Researcher: The target is a glutaredoxin domain-containing protein from Micromonas.

Target sequence: MTRLTGLVSGKIESNDVVVWAKSWCPYCDKVKALFQTMEVTHLAVDLDKFNEEKALVKVLTEMTGQRTVPNVFIGGAHVGGCDDTMALKESGELQRMLKDLGVSFKDDA

Starting nanobody, numbered sequentially: QVQLQESGGGLVQAGGSLRLSCAASGSTEGILATGWYRQAPGKEREFVATIFRSGVTNYADSVKGRFTISRDNAKNTVYLQMNSLKPEDTAVYYCAVVERRRGGGGPIQRYWGQGTQVTVSS

Structure prediction before any mutation:
Amino acid sequence: MTRLTGLVSGKIESNDVVVWAKSWCPYCDKVKALFQTMEVTHLAVDLDKFNEEKALVKVLTEMTGQRTVPNVFIGGAHVGGCDDTMALKESGELQRMLKDLGVSFKDDA
Amino acid sequence: QVQLQESGGGLVQAGGSLRLSCAASGSTEGILATGWYRQAPGKEREFVATIFRSGVTNYADSVKGRFTISRDNAKNTVYLQMNSLKPEDTAVYYCAVVERRRGGGGPIQRYWGQGTQVTVSS
């Protein structure tokens, strides 16, 4: 396991919600805003702030098949990108996943 | 604590099917989600599928429509039905459970099984 693989795996495994992002990405902003509005504790990691940005993207791509951001994990499970996350919210499945994990959230009902 | 036993791996021709089982024993009441992961030689461990306590499922894009995760609560067993198998599905498959210490107040913890080999010949 490389240092970067360990960093990525560690963050995914130790945090209820992880958003791998880039600081300039509007779709990343949309997902961050979703969790902020829901008052869900989440870890947002802006890959473009690391010198190793390309290597981190490669690790995530190998782990998930997804090259793009946002790249979202909940309870260690890969959820997908912005559209995937919003679909889970719209269907109520996001709220059920969070409830199952014991993660506090504000339901906008 | 929780002990996990995977089974159901083996050798199968492309286009074939296998069903993996992950039997949990011990203190299983704290399990929040169970997932399947796989690792091919020289590659990173890859997410495959998860099933949450409520029954919500999620799949990697590479397996959607071909793999189905399910759970039998009476047996404390989670299954991965793998259909239309391809050579690129060849890997060691691991199940992992997620639980939270202190009755939901602590950090999540993940526990891994020992793995079962799946080999898909062309």

Modeller: All structures and binding effects here are computed rather than measured, so they may be mistaken.

Researcher: What happens with N to D at position 58, in the binder's CDR2?

Modeller: That mutant is predicted to bind much worse. N58 hydrogen-bonds to the backbone of the target's H78, and with aspartate no reliable pose emerges. Losing the amide's donor group could be responsible, as could placing a charge beside the target's nonpolar V79.

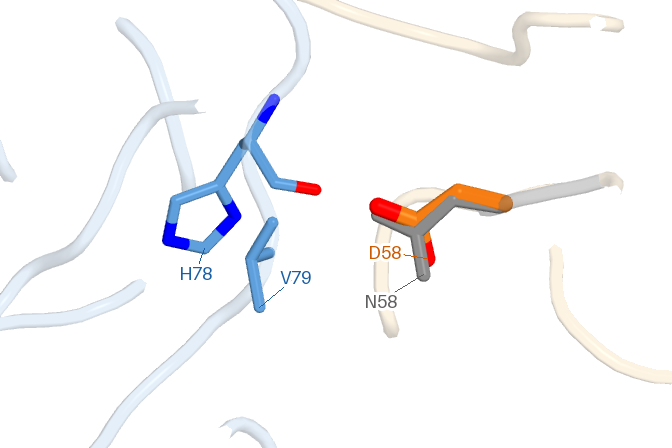
N to D at binder position 58, overlaid on the reference pose near H78 and V79, with the old side chain gray, the new one orange and target residues blue. These views use one predicted model apiece and draw its polar contacts as dashes; only those that persist from model to model count as bonds in the text.

Researcher: And S to D at position 54, in the same loop?

Modeller: Predicted binding is much weaker. S54 hydrogen-bonds to the target's D100 through both backbone and side chain. The mutant cannot be placed with confidence, plausibly because aspartate swaps a hydrogen-bond donor for a charge that repels D100.

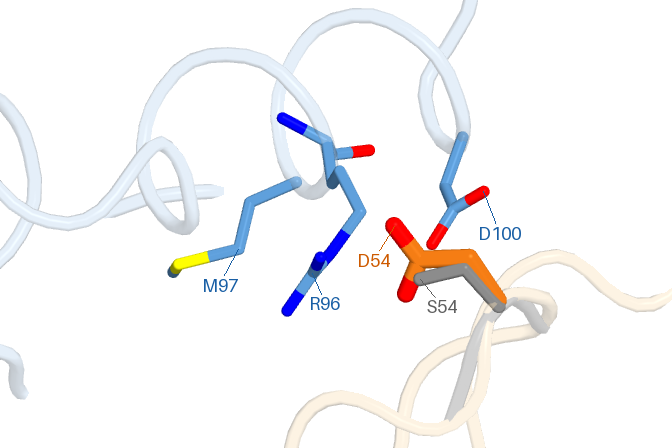
S to D at position 54, overlaid on the reference pose beside the target's R96, M97 and D100.

Researcher: What about S to G at position 54?

Modeller: It is predicted to bind worse, and its pose is uncertain. Glycine brings no charge or bulk, but it removes the hydroxyl that bonds to the target's D100 and loosens the backbone. That suggests serine contributes more than small size.

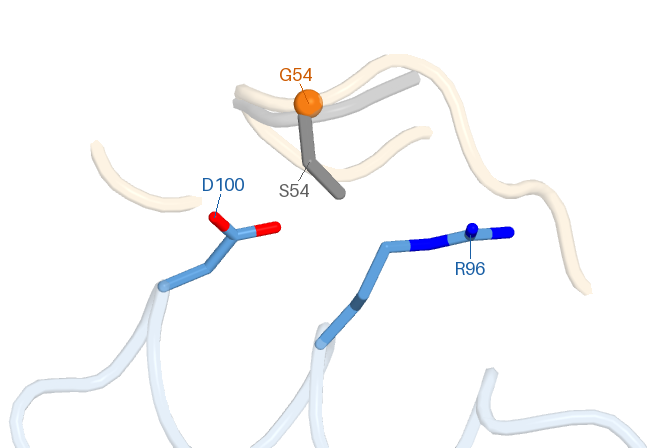
S to G at position 54, overlaid on the reference pose near the target's R96 and D100.

Researcher: Suppose we combine F to Y at position 52, in CDR2, with R to F at position 110, in CDR3.

Modeller: The pair gives weaker predicted binding, with no dependable pose. F52 lies against the target's A77, M97, D100 and L101, a mostly nonpolar patch that may not welcome a hydroxyl. R110 touches the target's G76 and forms a salt bridge with E13, which phenylalanine cannot make. Either mutation could be at fault.

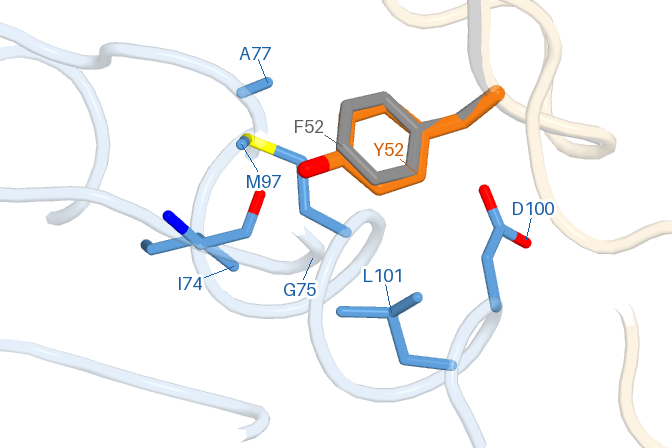
F to Y at position 52, overlaid on the reference pose among target residues including A77, M97, D100 and L101.

Researcher: How does I to Y at position 108, in CDR3, fare?

Modeller: It is predicted to bind much better and becomes the reference. Isoleucine only rests against the target's E13 and D16. Tyrosine keeps those contacts, reaches G75 and G76, hydrogen-bonds to D16 and makes a backbone-to-backbone bond with E13. A long side chain with a donor at its tip seems to suit this acidic spot.

The pose also shifts. The binder's F47 and F52 gain contact with the target's T64 and V79, respectively, while the framework residues Y37 and E44 lose their hydrogen bonds to the target's G76 and T5.

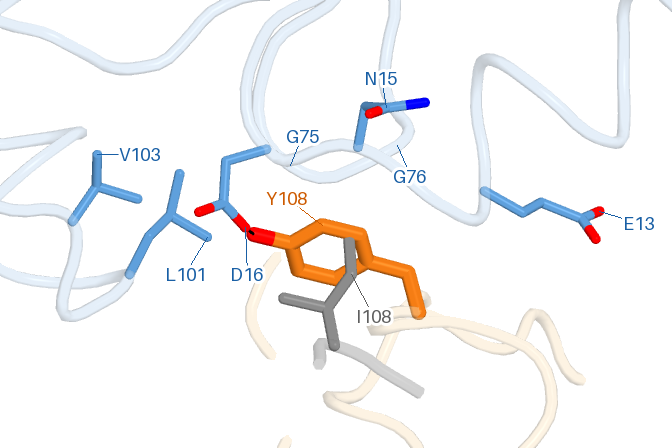
I to Y at position 108, with target residues including E13, D16, G75 and G76.

Researcher: On that reference, what does R to W at position 110 do?

Modeller: Predicted binding gets weaker. In this pose R110 hydrogen-bonds to the backbone of the target's G76. Tryptophan keeps that bond and adds contact with A77, so these contacts don't explain the result. Losing a positive charge near an acidic surface is one possibility.

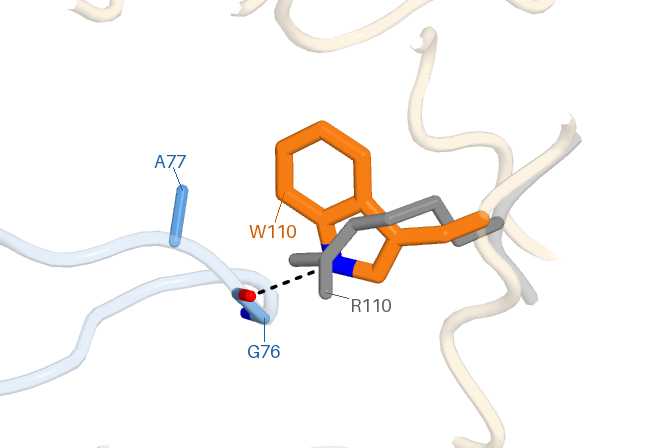
R to W at position 110, beside the target's G76 and A77.

Researcher: And R to S at position 53, in CDR2?

Modeller: This one is predicted to bind far worse. R53 hydrogen-bonds to the backbone of the target's D100, and with serine there is no trustworthy pose. Serine may be too short to replace that bond, and it offers no positive charge near the aspartate.

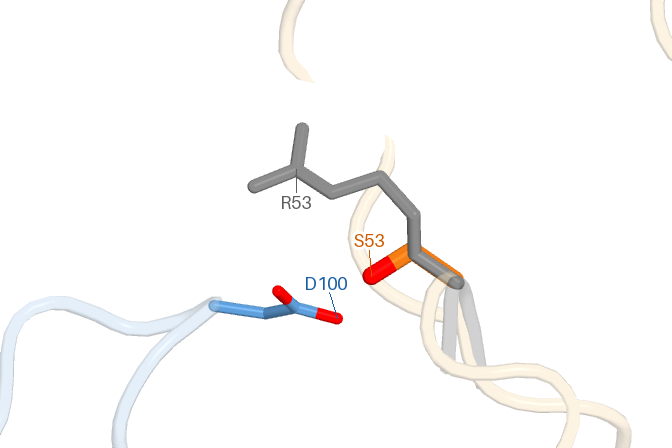
R to S at position 53, with the target's D100.

Researcher: What if we change F to L at position 52?

Modeller: Predicted binding becomes much weaker. The phenyl ring spans the target's A77, V79 and M97, whereas leucine reaches only M97. The binder's V56 also loses M97, and N58 loses contacts with the target's H78 and V79. Although F47 gains some nearby, being hydrophobic appears insufficient at 52 without the ring's breadth.

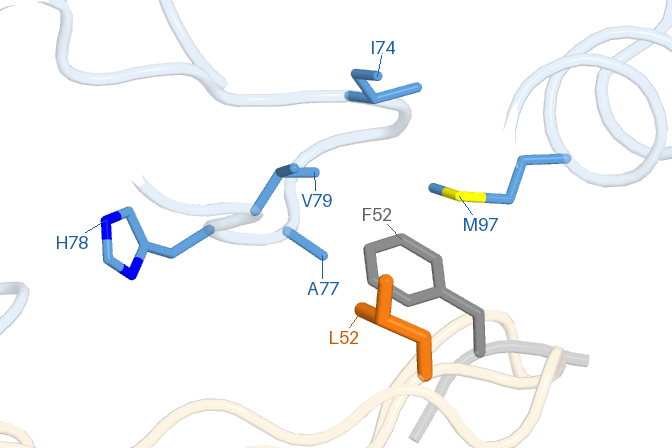
F to L at position 52, among target residues including A77, V79 and M97.

Researcher: How about R to S at position 53 together with P to E at position 107, in CDR3?

Modeller: Together they are predicted to bind much worse, and the pose is unresolved. R53's bond to the target's D100 is again removed. P107 sits against the target's E13, S14 and N15, where glutamate could be repelled. But the serine is already very costly alone, so glutamate's effect is unclear.

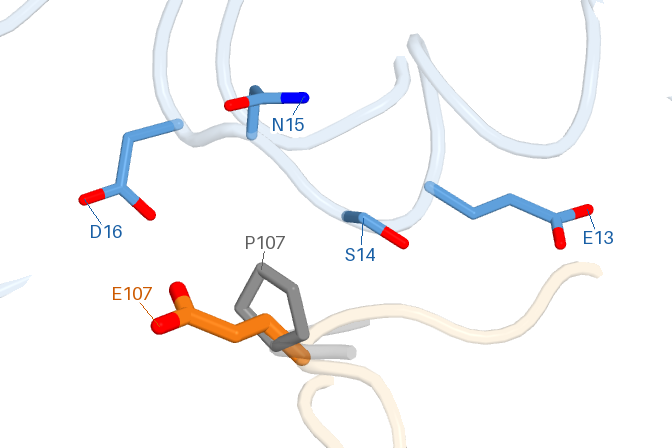
P to E at position 107, near the target's E13, S14, N15 and D16.

Researcher: In CDR1, what comes of L to V at position 32?

Modeller: Predicted binding is stronger, and this mutant is the new reference. Both side chains touch the target's L101. Elsewhere, S54 loses a backbone bond to the target's R96, and P107 loses contact with the target's E13 and S14. The shorter valine may fit more comfortably, but the contacts offer no clear reason for the gain.

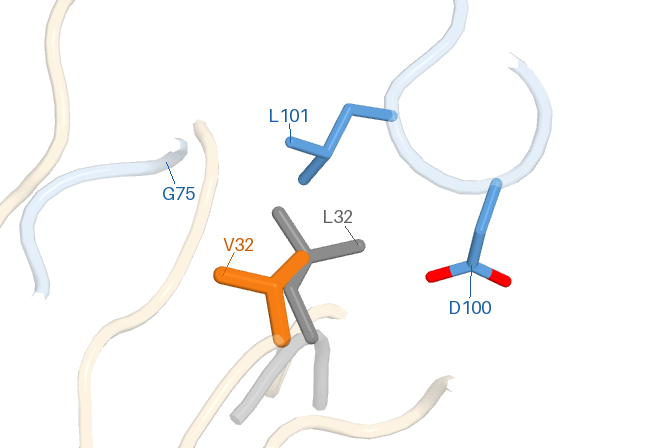
L to V at position 32, near the target's G75, D100 and L101.

Researcher: With V32 in place, what does F to L at position 52 give?

Modeller: Again it is predicted to bind much worse. F52 still covers the target's A77, V79 and M97, and this time the leucine mutant has no convincing pose. The need for a broad ring seems to hold in both backgrounds.

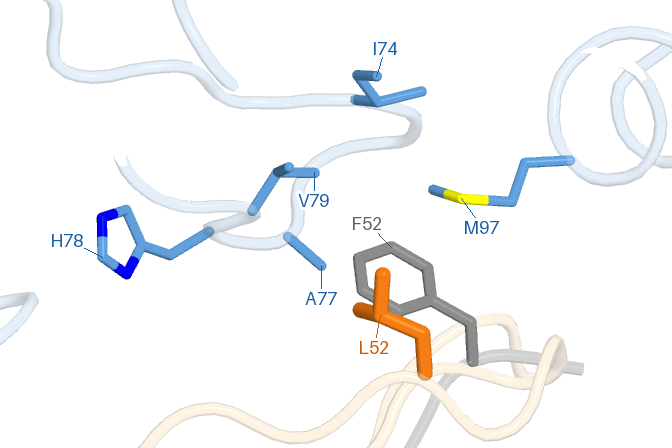
F to L at position 52 in the V32 background, with target residues including A77, V79 and M97.

Researcher: What about N to L at position 58 with Y to R at position 108?

Modeller: That combination is predicted to bind much better, and both mutations are carried forward. Position 58 trades hydrogen bonds with the target's H78 for nonpolar contact with V79, L88 and M97. Position 108 gives up tyrosine's contacts around the target's E13, G75 and G76. Arginine instead forms a salt bridge with D16, lies along L101 and hydrogen-bonds to its backbone.

The pose shifts, restoring the bonds from the binder's Y37 and E44 to the target's G76 and T5. V32 now touches the target's D100, while R53 loses it. Both new side chains look well matched, but neither can be credited alone.

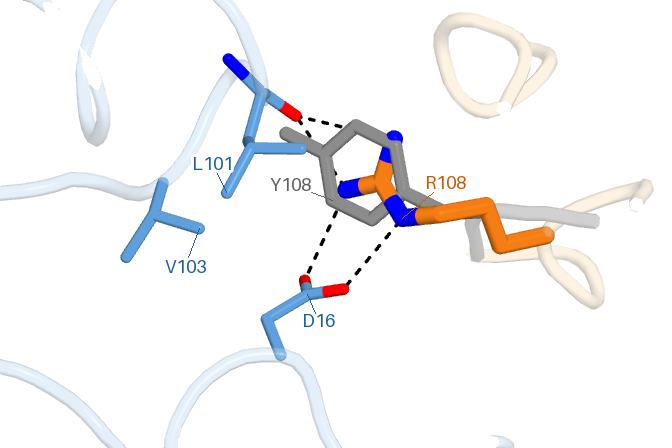
Y to R at position 108, with the previous binder overlaid on the new pose near the target's D16, L101 and V103.

Researcher: From there, what happens with V to N at position 56, in CDR2, plus R to H at position 108?

Modeller: Predicted binding is far weaker, with no reliable placement. V56 nestles against the target's E93, R96 and M97, and asparagine makes that position polar. Histidine is shorter than arginine and mostly neutral, so it probably cannot keep the salt bridge to the target's D16. The two effects can't be separated.

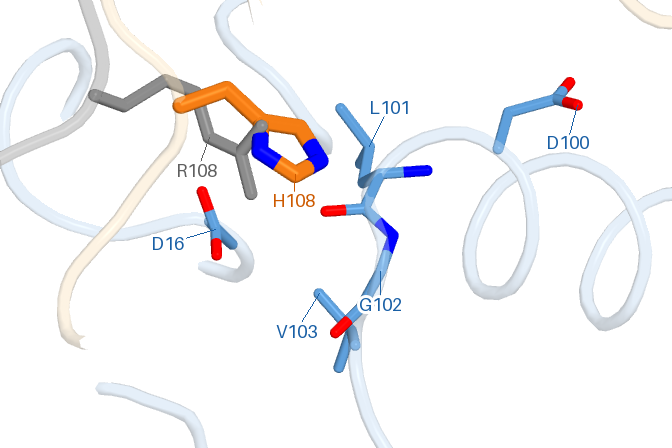
R to H at position 108, overlaid on the reference pose near target residues including D16 and L101.

Researcher: And S to N at position 54?

Modeller: It is predicted to bind much worse. Serine touches the target's R96 and hydrogen-bonds to D100. The mutant adopts a different pose, where asparagine has no consistent partner. An amide can donate hydrogen bonds too, so size or geometry may be the problem.

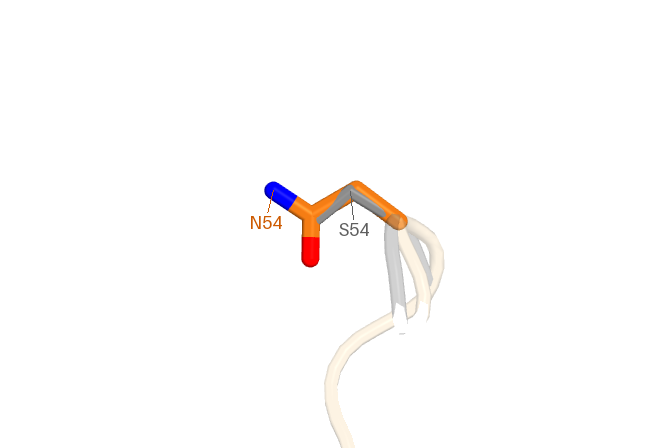
S to N at position 54, with the reference binder overlaid on the mutant's pose and no target residue close enough to draw.

Researcher: What does S to D at position 54 do alongside R to N at position 108?

Modeller: Much weaker binding is predicted, and the pose is doubtful. Aspartate would face the target's D100, while asparagine lacks the charge and length that R108 uses at the target's D16 and L101. Since D54 alone was very costly in the starting design, this says little about asparagine.

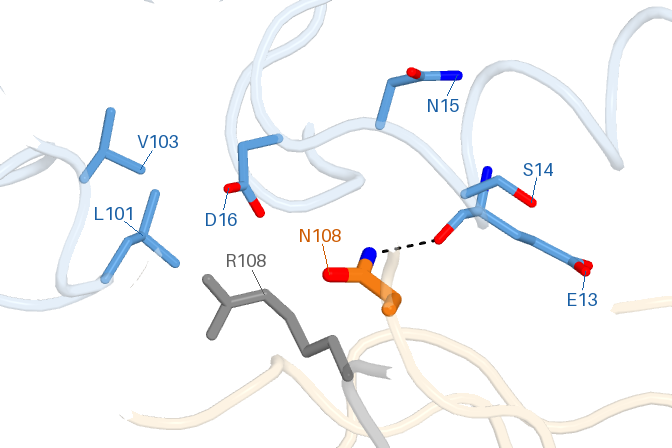
R to N at position 108, with target residues including E13, D16 and L101.

Researcher: And S to D at position 54 with V to M at position 98, in CDR3?

Modeller: This pair is also predicted to bind far worse. V98 only grazes the target's G75 and L101. The binder takes another pose, with M98 against the target's W24 and P26 and no stable contact for D54. Those methionine contacts reflect the relocation and don't show that it helps.

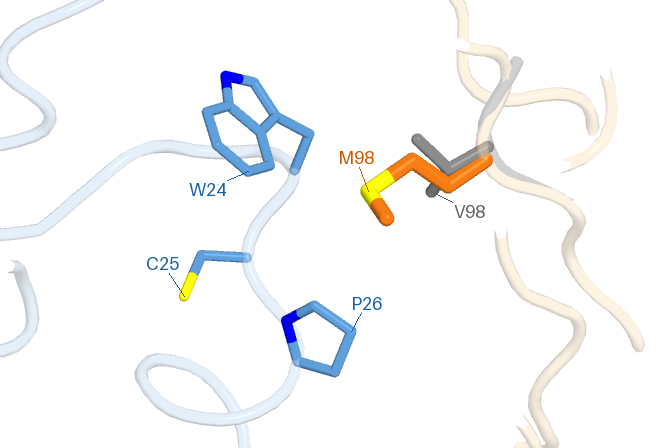
V to M at position 98, with the reference binder overlaid on the mutant's pose near the target's W24, C25 and P26.

Researcher: How does F to W at position 52 with L to V at position 58 compare?

Modeller: It is predicted to bind worse. Tryptophan keeps the target's M97 and reaches I74, but loses A77, D100 and L101. Valine keeps V79 but loses L88 and M97. Despite some new contacts elsewhere, the binder's Y37, E46 and F47 each lose one. The ring may be too large, the valine too short, or both.

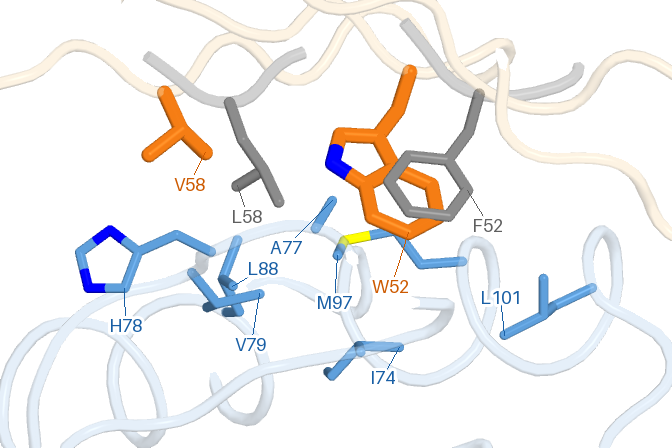
F to W at position 52 and L to V at position 58, among target residues including I74, A77, V79, L88 and M97.

Researcher: What about S to D at position 54 alone, on this reference?

Modeller: Predicted binding is much weaker here too. Serine's contacts with the target's R96 and D100 disappear, and aspartate finds no lasting partner in the altered pose. This mutation could therefore account for both recent double mutants that contain it.

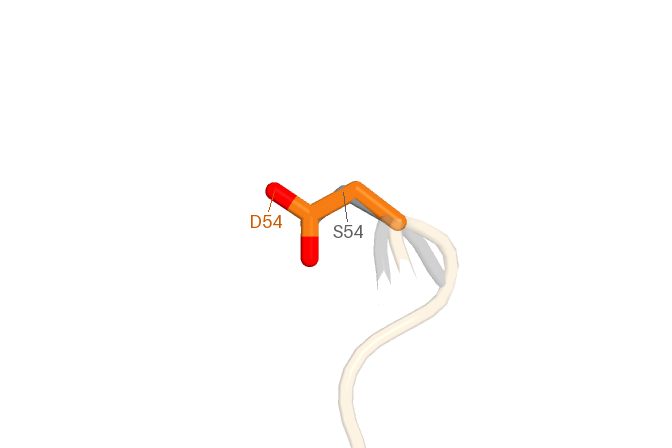
S to D at position 54, with the reference binder overlaid on the mutant's pose and no target residue within drawing range.

Researcher: And S to K at position 54?

Modeller: Lysine is predicted to bind much worse. It might seem a natural partner for the target's D100, but the pose changes and K54 makes no persistent contact. Taken with aspartate, glycine and asparagine, this suggests that the site needs a compact hydroxyl rather than a complementary charge.

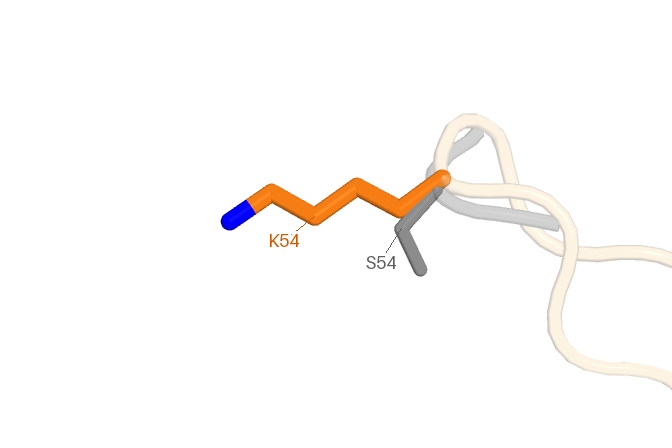
S to K at position 54, with the reference binder overlaid on the mutant's pose and no target residue near enough to show.

Researcher: Which design comes out best overall?

Modeller: The one carrying L to V at position 32, N to L at position 58 and I to R at position 108, reached by way of tyrosine. It is predicted to bind much better than the starting design, with a confidently modelled interface.

Final sequence: QVQLQESGGGLVQAGGSLRLSCAASGSTEGIVATGWYRQAPGKEREFVATIFRSGVTLYADSVKGRFTISRDNAKNTVYLQMNSLKPEDTAVYYCAVVERRRGGGGPRQRYWGQGTQVTVSS

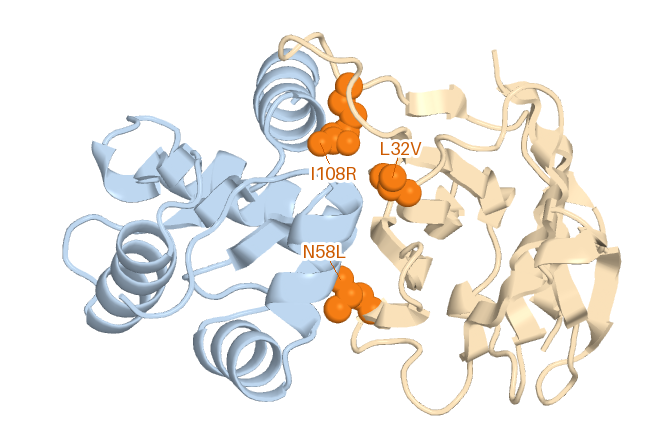
The final complex, with the target pale blue, the binder pale orange and side chains that differ from the start as orange spheres.

Researcher: What does this target want from a binder?

Modeller: The predictions favor a CDR2 that covers the nonpolar surface formed by the target's A77, V79, L88, M97 and L101. That means phenylalanine at binder position 52, flanked by V56 and L58, although the evidence for those two comes from paired mutations. At the edge of that patch, they favor serine at 54 bonding to the target's D100, with the short V32 nearby.

In CDR3 they favor long hydrogen-bond donors facing the target's acidic E13 and D16. Tyrosine beats isoleucine at 108, and arginine there is part of the best design, where the binder's R101 also pairs with D16 and R110 touches E13. The framework adds hydrogen bonds from Y37, E44 and F47 to the target's G76, T5 and M63, though these positions are untested.

The predictions argue against aspartate at 54 or 58, the other replacements tried for S54, leucine at 52, serine at 53 and tryptophan at 110. They favor a close fit in size and chemistry over simply adding bulk or opposite charge.